# Changing a nanobody's interface with a bacterial orphan protein

The starting design is a nanobody (VHH) that sits across a helical face and neighbouring loops of its target, a bacterial orphan protein.

Target: MQIKLPLAEEKKLTVLSRIEPGCLGPEGIKHVAAFCEFAQKQLSSLDSDFVHWQLSPRHDKNQAEMQYQLSNKTLSYQQAERYLALFDQSLDTFESHLHEQLAQLIDQYLGQ

Starting design: EVQLVESGGGLVQAGGSLRLSCVASGIDISNNFLAWYRQPPGNERDWVATIGPYYSRYADSVKGRFTVSRDNAKNTLYLQMNSLEPEDTATYYCWDASYEIWGQGTLVTVSS

The predicted pose of the binder on its target:
């Protein structure tokens, strides 16, 4: 039996993507919060049947760039892989697609 | 001491190629956002290309002709410049986002 979509909000995967300020250039620290708000709005329809996006600045190199949560609990890498497999996705493919979208959004944000 | 040192600049005829290097010392660049900028004579510094851990971005004026890359074992950033045009004449600078430092620049002159 196929999983019925869209999932209830509490069953959606929360994907936290932390954005390095330097991806926006030398003045990136001044703009990264606004970029995250812009990017989160643009991503809001992507995989929205099972994903809830959260974009925030990465201010500390010890913070992971990607973090996955379900019902407010942080998932391991293997748990996130299993969840995404229910939607016929691998973690690698999922992250590659997000990174391609982020590069395009950076170009749009910077007018490049 | 923390520094970036560019090299590989020189005089080249239009249509030619050059490969620029940016060697980092005192820092590890392996997962940083790094960029190339160029300053044409009498002009402001313009963005050329950026490489992050997962993707690269290029200014429209260099897409298809320039390639940015990184060799983590040598702690070195590269810019391969093909099909050079006189308009590519500039001092080329590398920049590291995590440490917010610039190299000293290397001059590229493209003659017609």
């Amino acid at each position: 039996m196929q999983i019925k979509l869209p999932l209830a909000e509490e069953k959606k995967l929360t994907v936290l993507s932390r954005i390095e300020p330097g991806c926006l250039g030398p003045e990136g620290i001044k703009h990264v919060a606004a970029f995250c708000e812009f990017a989160q709005k643009q991503l809001s329809s992507l995989d929205s049947d099972f994903v809830h996006w959260q974009l925030s600045p990465r201010h500390d190199k010890n913070q992971a760039e990607m973090q996955y949560q379900l019902s407010n609990k942080t998932l391991s890498y293997q748990q996130a892989e299993r969840y995404l497999a229910l939607f016929d996705q691998s973690l690698d493919t999922f992250e590659s697609h997000l990174h391609e979208q982020l590069a395009q959004l950076i170009d749009q944000y910077l007018g490049q | 001491e923390v520094q970036l040192v560019e090299s590989g600049g020189g005089l080249v005829q239009a249509g030619g190629s050059l490969r620029l290097s940016c060697v980092a010392s005192g820092i590890d660049i392996s997962n940083n956002f790094l960029a190339w900028y160029r300053q044409p004579p009498g002009n402001e510094r313009d963005w050329v290309a950026t490489i992050g851990p997962y993707y690269s971005r290029y200014a429209d004026s260099v897409k298809g002709r320039f390639t940015v890359s990184r060799d983590n074992a040598k702690n070195t950033l590269y810019l391969q410049m093909n099909s050079l045009e006189p308009e590519d004449t500039a001092t080329y600078y590398c920049w590291d986002a995590s440490y917010e430092i610039w190299g000293q620049g290397t001059l590229v002159t493209v003659s017609s």

Numbering runs sequentially along each chain, without an antibody scheme. All structures and outcomes here are computed predictions, untested by experiment.

The binder's CDR2 residues Y54, Y55 and R57 lie along the target helix carrying H99, A103, I106 and D107. Binder F33 in CDR1 and W95 and A97 in CDR3 cover the target stretch from E20 to P26. From the framework, Y37 and W102 meet target P26, and W47 meets target Q112. Each design is built on the template, the best design so far, and compared with it.

## Design 1: Y to F at position 54, R to S at position 57

Binder Y54 hydrogen-bonds to target E65 and touches H99. Binder R57 rests on target A103 and I106, forms a salt bridge with D107 and hydrogen-bonds to Q112. Changing both is predicted to be strongly deleterious. No reliable pose emerges. Lost polar contacts may be responsible, but neither change is isolated.

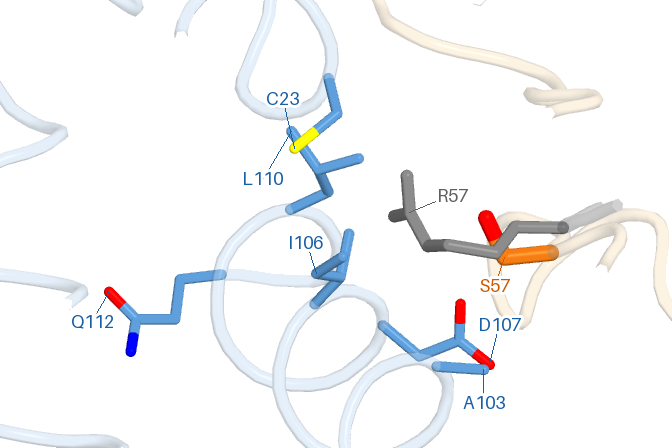
R to S at position 57 near target A103, I106, D107 and Q112, with the old side chain gray, the new one orange and target residues blue. Here and below, any dashes link polar atoms that lie close in one sampled model; the discussion ignores those that don't recur across predictions.

## Design 2: Y to W at position 55, R to Y at position 57

Binder Y55 lies against target H99, A103 and I106, beside the salt bridge from binder R57. The predicted effect is strongly negative, and the starting design remains the template. The binder cannot be placed with confidence, perhaps because of the added bulk, the missing charge or both.

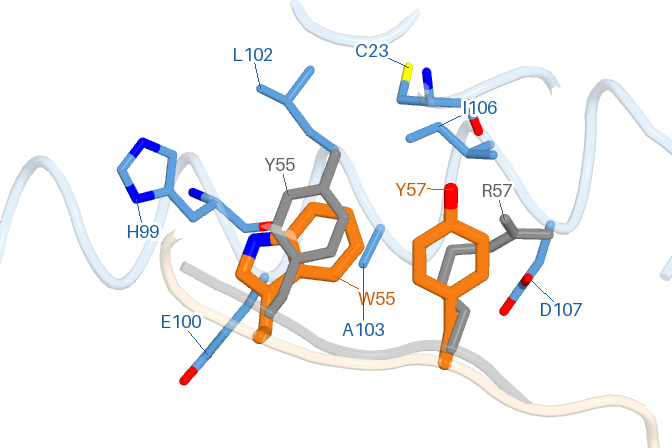
R to Y at position 57 and Y to W at position 55, laid onto the earlier pose, near target H99, A103, I106 and D107.

## Design 3: F to W at position 33, S to D at position 98

Binder F33 contacts target E20, G22 and C23, while binder S98 grazes target K61. The pair is predicted to be beneficial, and this design becomes the template.

W33 keeps target E20 and C23 and hydrogen-bonds to E65, which phenylalanine cannot do. D98 settles against target K61, though near the like-charged E20. Either the indole's hydrogen bond or an acid beside lysine could explain the gain.

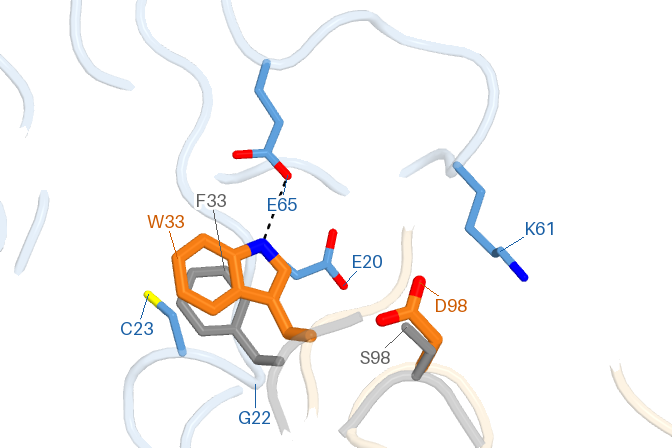
F to W at position 33 and S to D at position 98, with target E20, G22, C23, K61 and E65.

## Design 4: Y to F at position 55, A to G at position 97

Binder Y55 now touches target H99 and A103, and binder A97 sits on target G22. The predicted effect is positive, so both changes are carried forward. F55 additionally reaches target L102 and I106, while G97 only brushes target G22. A ring without a hydroxyl may suit this largely nonpolar patch, although glycine could also contribute.

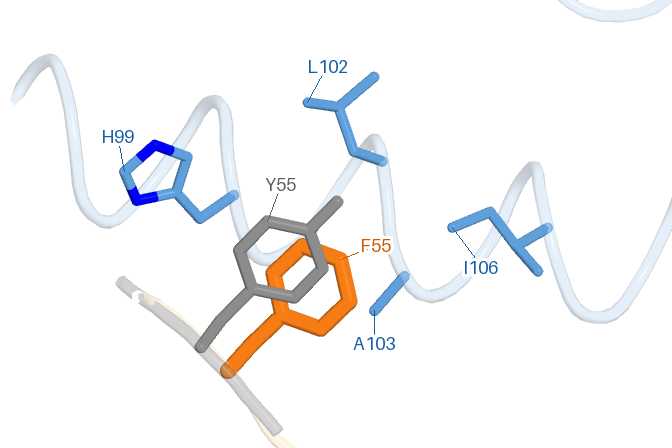
Y to F at position 55, with target H99, L102, A103 and I106.

## Design 5: W to I at position 33

Binder W33 rests against target E20 and C23. Isoleucine is predicted to be deleterious and is dropped. It touches both residues and target G22, but binder F55 loses target L102 and binder D98 loses its packing with target E20. A broad ring probably fills this site better than a branched chain.

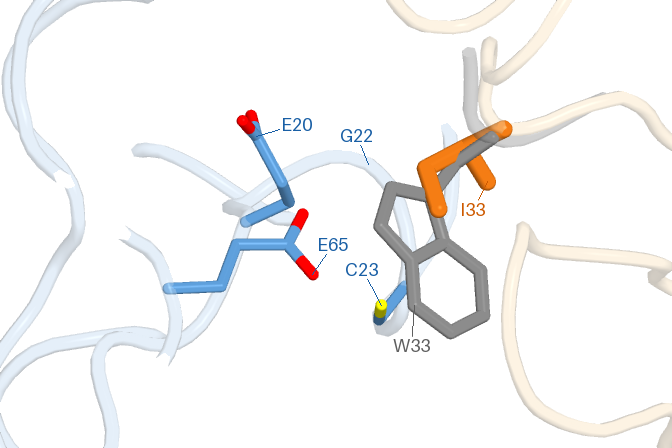
W to I at position 33, beside target E20, G22, C23 and E65.

## Design 6: R to Y at position 57

Binder R57 stretches over target A103 and I106 to pair with D107. This single change has a strongly negative predicted effect and leaves no trustworthy pose. Tyrosine presumably cannot replace a flexible chain that both covers nonpolar surface and delivers a positive charge.

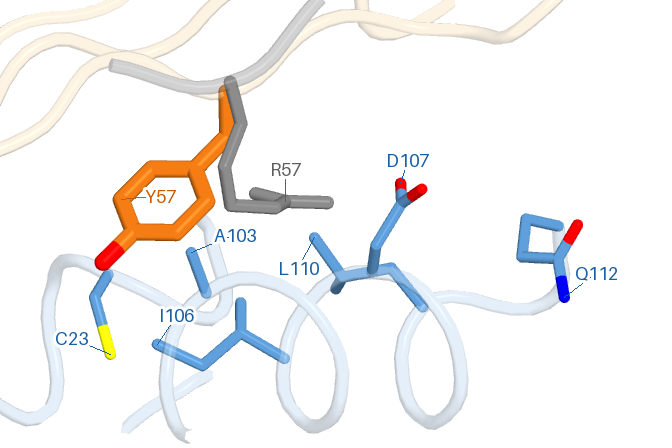
R to Y at position 57, near target A103, I106 and D107.

## Design 7: P to R at position 53, A to F at position 59

Binder P53 hardly reaches target E65, and binder A59 has no consistent target contact. The changes are predicted to be neutral, so the template stays. Neither new side chain engages the target steadily, which likely explains the tolerance.

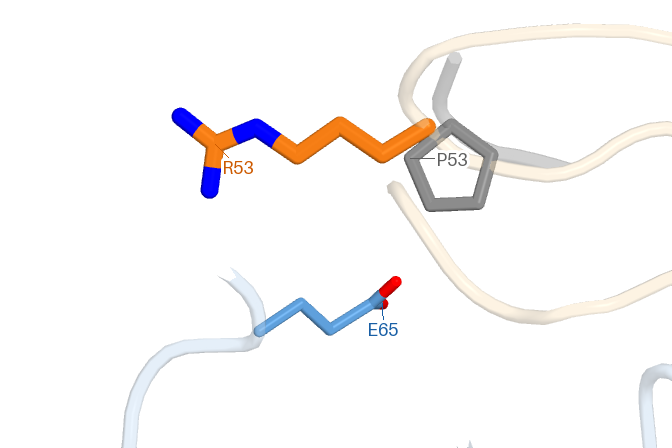
P to R at position 53, with target E65.

## Design 8: R to Q at position 57, G to A at position 97

Binder R57 contacts target A103, I106 and D107, while binder G97 skims target G22. Together the changes are predicted to be strongly deleterious, and the pose becomes uncertain. Earlier templates accommodate A97, so the likelier cause is glutamine, which is polar but cannot form the salt bridge.

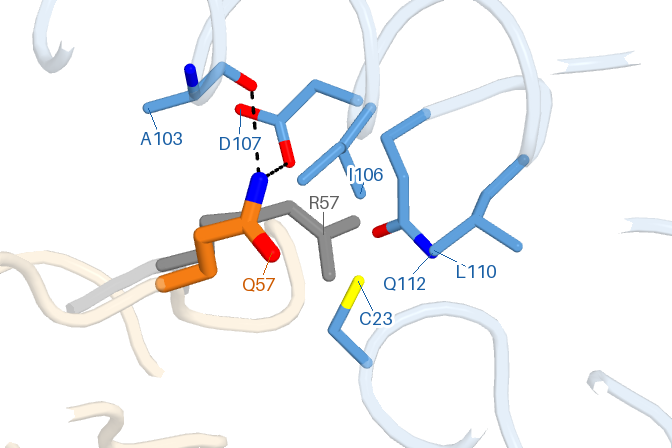
R to Q at position 57, beside target A103, I106 and D107.

## Design 9: F to D at position 55, D to T at position 98

Binder F55 covers target H99, L102, A103 and I106. In this template, binder D98 forms a salt bridge with target K61 and touches E20. The predicted effect is strongly negative.

D55 retains only target A103 and brings a negative charge near D107. T98 touches target E20 and K61, with a backbone hydrogen bond replacing the salt bridge. An acid on the nonpolar patch is a plausible main cost, though both changes may matter.

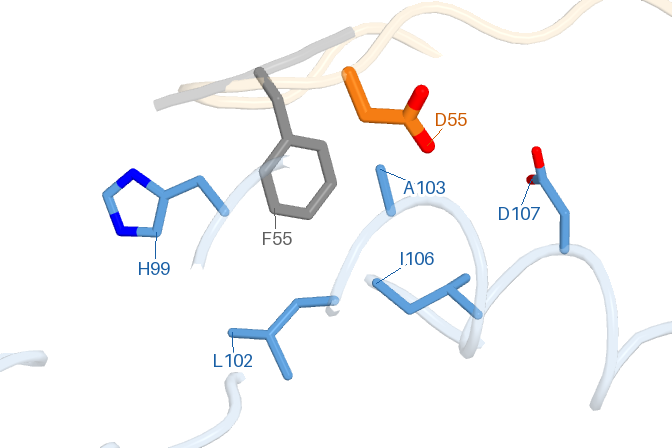
F to D at position 55, with target H99, L102, A103, I106 and D107.

## Design 10: Y to I at position 54

Binder Y54 leans on target E65 and H99. The change is predicted to be deleterious. I54 keeps target H99 but loses E65, suggesting that a purely aliphatic side chain suits this partly polar site poorly.

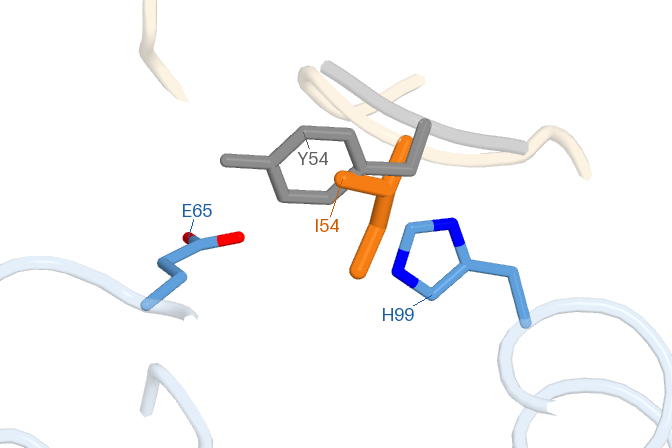
Y to I at position 54, near target E65 and H99.

## Design 11: F to L at position 55

Binder F55 spans the target helix from H99 to I106. With leucine, the predicted effect is negative. L55 reaches only target A103, and binder Y54 loses target E65. Hydrophobicity alone seems insufficient without the reach of a ring.

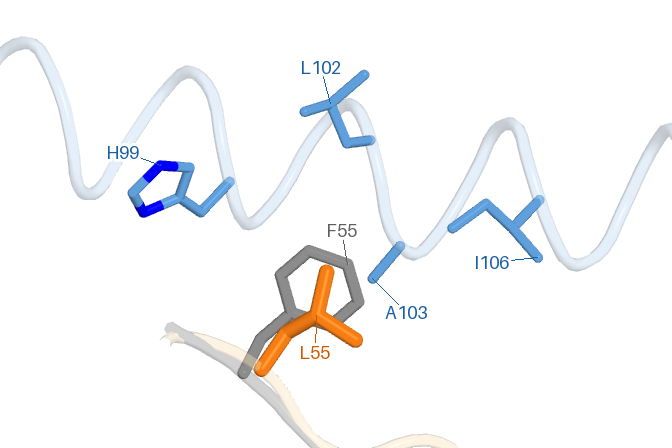
F to L at position 55, beside target H99, L102, A103 and I106.

## Design 12: P to D at position 53, G to S at position 97

Binder P53 and G97 make glancing contact with target E65 and G22, respectively. The pair is predicted to be neutral and is not kept. D53 finds no steady partner, S97 rests on target G22, and binder N31 gains a backbone hydrogen bond to target K61. The added contacts bring no evident advantage.

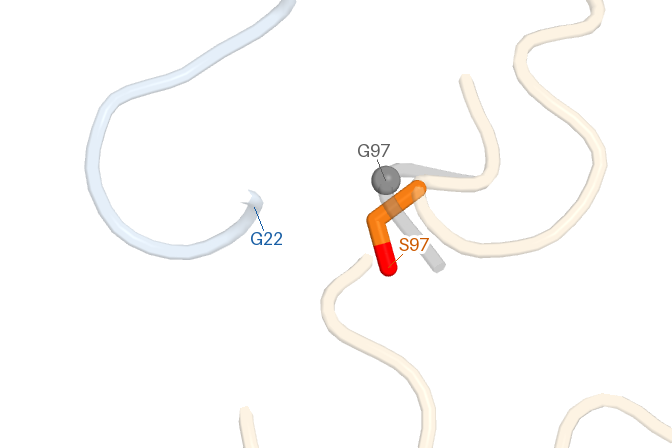
G to S at position 97, with target G22.

## Design 13: Y to N at position 54, W to N at position 95

Binder Y54 touches target E65 and H99, while binder W95 lies across target G22, G25 and P26. The predicted effect is negative.

N54 hydrogen-bonds to target E65 and keeps H99, but N95 has no steady contact, and binder Y37 loses target P26. Losing this aromatic cover probably outweighs new hydrogen bonds, including those from binder N31 to target R58 and K61.

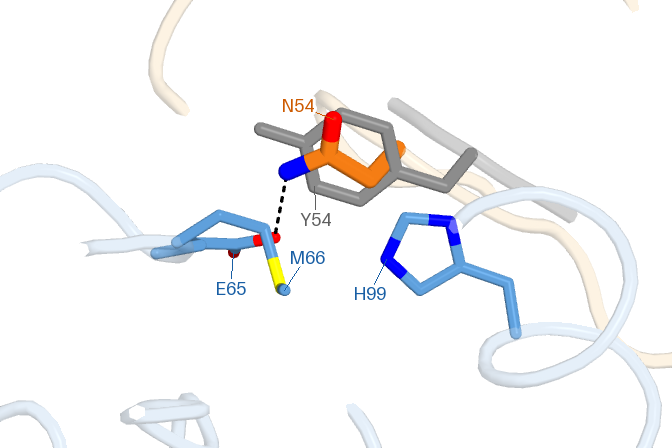
Y to N at position 54, near target E65, M66 and H99.

## Design 14: R to N at position 57, D to T at position 98

Binder R57 and D98 form salt bridges with target D107 and K61, respectively. Replacing both is predicted to be deleterious. N57 merely touches target D107, T98 touches target E20, and binder F55 slips off target H99 and L102. The missing charge pairs are a likely cause, though their shares are unknown.

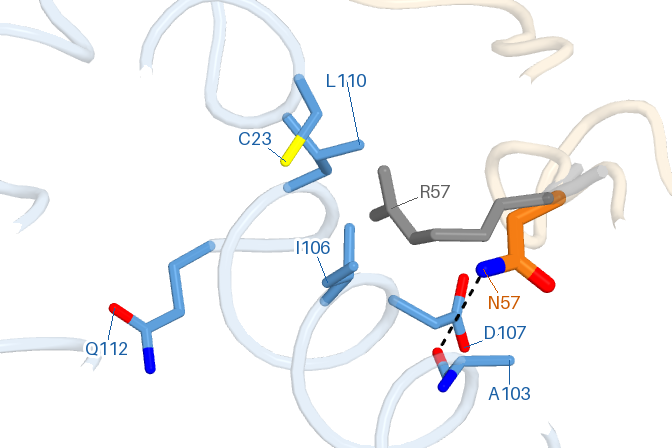
R to N at position 57, with target A103, I106, D107 and L110.

## Design 15: Y to H at position 54

Binder Y54 contacts target E65 and H99, without the hydrogen bond it has in the starting design. Histidine is predicted to be beneficial, and this design replaces design 4 as the template. H54 hydrogen-bonds to target E65 while staying against H99, and binder W33 gains target G22. A compact polar ring appears to satisfy both neighbours at once.

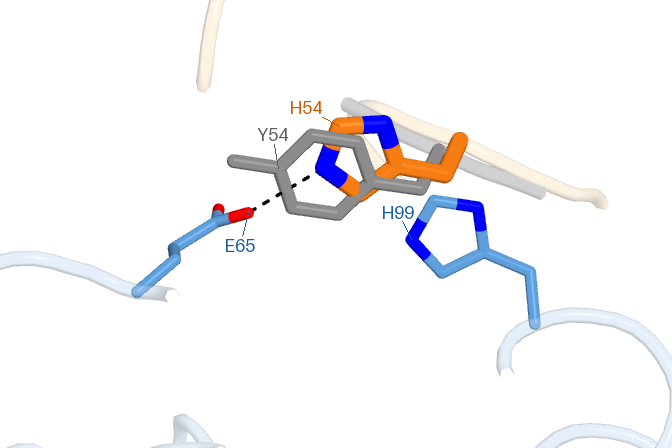
Y to H at position 54, beside target E65 and H99.

## Design 16: G to S at position 97

Binder G97 lightly brushes target G22. Serine is predicted to be neutral, and glycine stays. S97 makes the same marginal contact, suggesting room for a small side chain but little to gain.

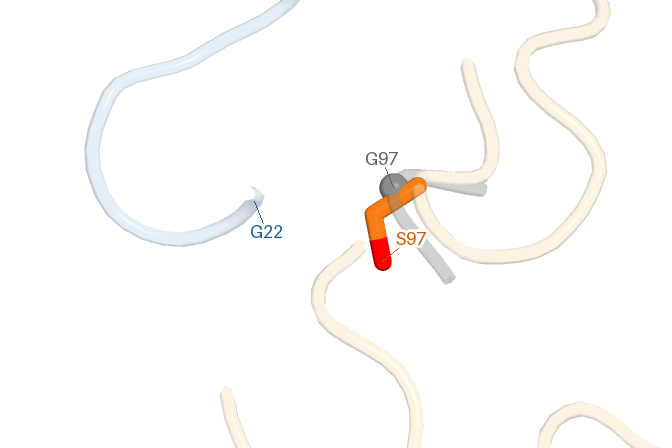
G to S at position 97, near target G22.

## Design 17: G to D at position 97

Binder G97 has no side chain to offer nearby target G22. Aspartate has a negative predicted effect. D97 touches target G22 and hydrogen-bonds to its backbone, but sits close to E20. Charge repulsion, extra bulk or both may outweigh the new bond.

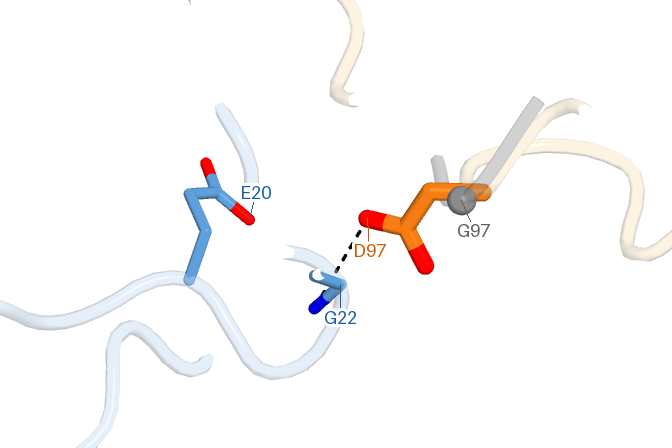
G to D at position 97, with target E20 and G22.

## Design 18: W to F at position 33, F to Y at position 55

Binder W33 covers target E20, G22 and C23, and binder F55 covers target H99, L102, A103 and I106. Restoring both starting residues is predicted to be neutral, leaving the template unchanged. Of these contacts, only target L102 is lost. Aromatic character may matter more here than the exact ring, although opposing effects could cancel.

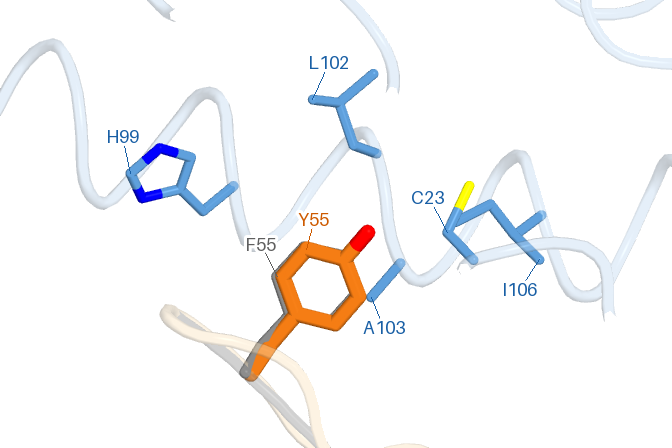
F to Y at position 55, near target H99, L102, A103 and I106.

## Design 19: G to N at position 97

Binder G97 sits just within reach of target G22. Asparagine is predicted to be strongly deleterious.

N97 touches target G22 and hydrogen-bonds to E20. Elsewhere, binder W33 and W95 lose target G22, and the hydrogen bond to target E65 passes from binder H54 to W33. Since asparagine is uncharged, crowding fits this position better than repulsion alone. The contacts do not clearly explain why the loss is so large.

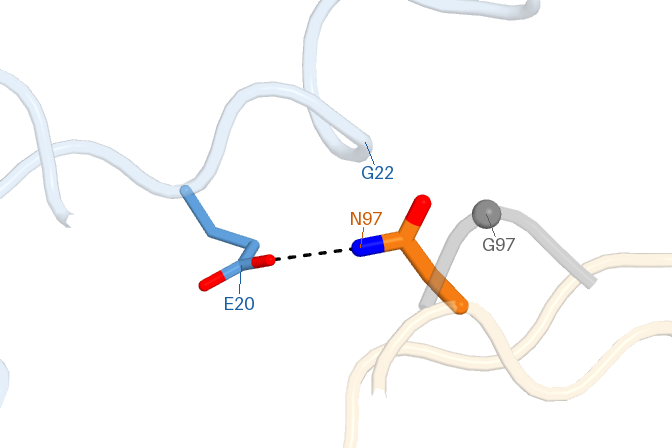
G to N at position 97, beside target E20 and G22.

## The final design

Design 15 is the best overall, with a confidently modelled interface and a large predicted improvement over the start.

Final sequence: EVQLVESGGGLVQAGGSLRLSCVASGIDISNNWLAWYRQPPGNERDWVATIGPHFSRYADSVKGRFTVSRDNAKNTLYLQMNSLEPEDTATYYCWDGDYEIWGQGTLVTVSS

It carries F to W at position 33, Y to H at position 54, Y to F at position 55, A to G at position 97 and S to D at position 98.

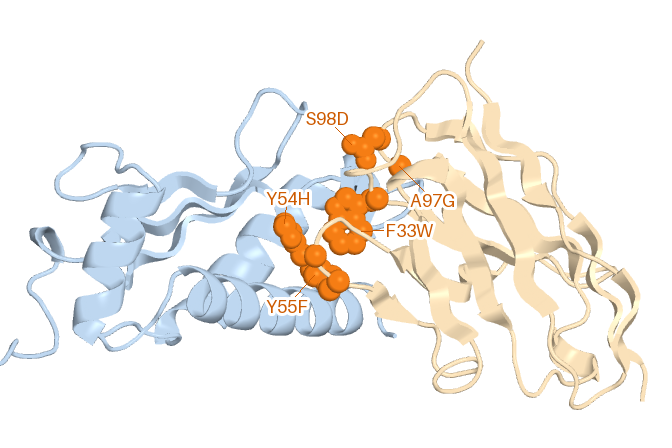
The whole final complex, with the target pale blue, the binder pale orange and side chains that differ from the start as orange spheres.

## What this target wants from a binder

The predictions most clearly favor arginine at binder position 57, lying over target A103 and I106 and pairing with D107. Every design that replaces it fares worse. Beside it, they favor phenylalanine or tyrosine at position 55 to cover the target helix, and histidine at position 54 to bond with target E65 while touching H99.

Around target E20 to P26, the predictions favor aromatic cover: tryptophan or phenylalanine at binder position 33, and probably tryptophan at 95. Framework Y37 and W102 also contact this stretch but are never varied. Position 97 does best small, as glycine or serine. Aspartate at 98 pairs with target K61, though its own contribution is never isolated, and positions 53 and 59 tolerate the changes tried.

The predictions disfavor branched aliphatic replacements for the rings at 33, 54 and 55, aspartate or asparagine at 97, and probably an acid at 55 near target D107. An added hydrogen bond appears to help only when the surrounding packing and charges remain compatible.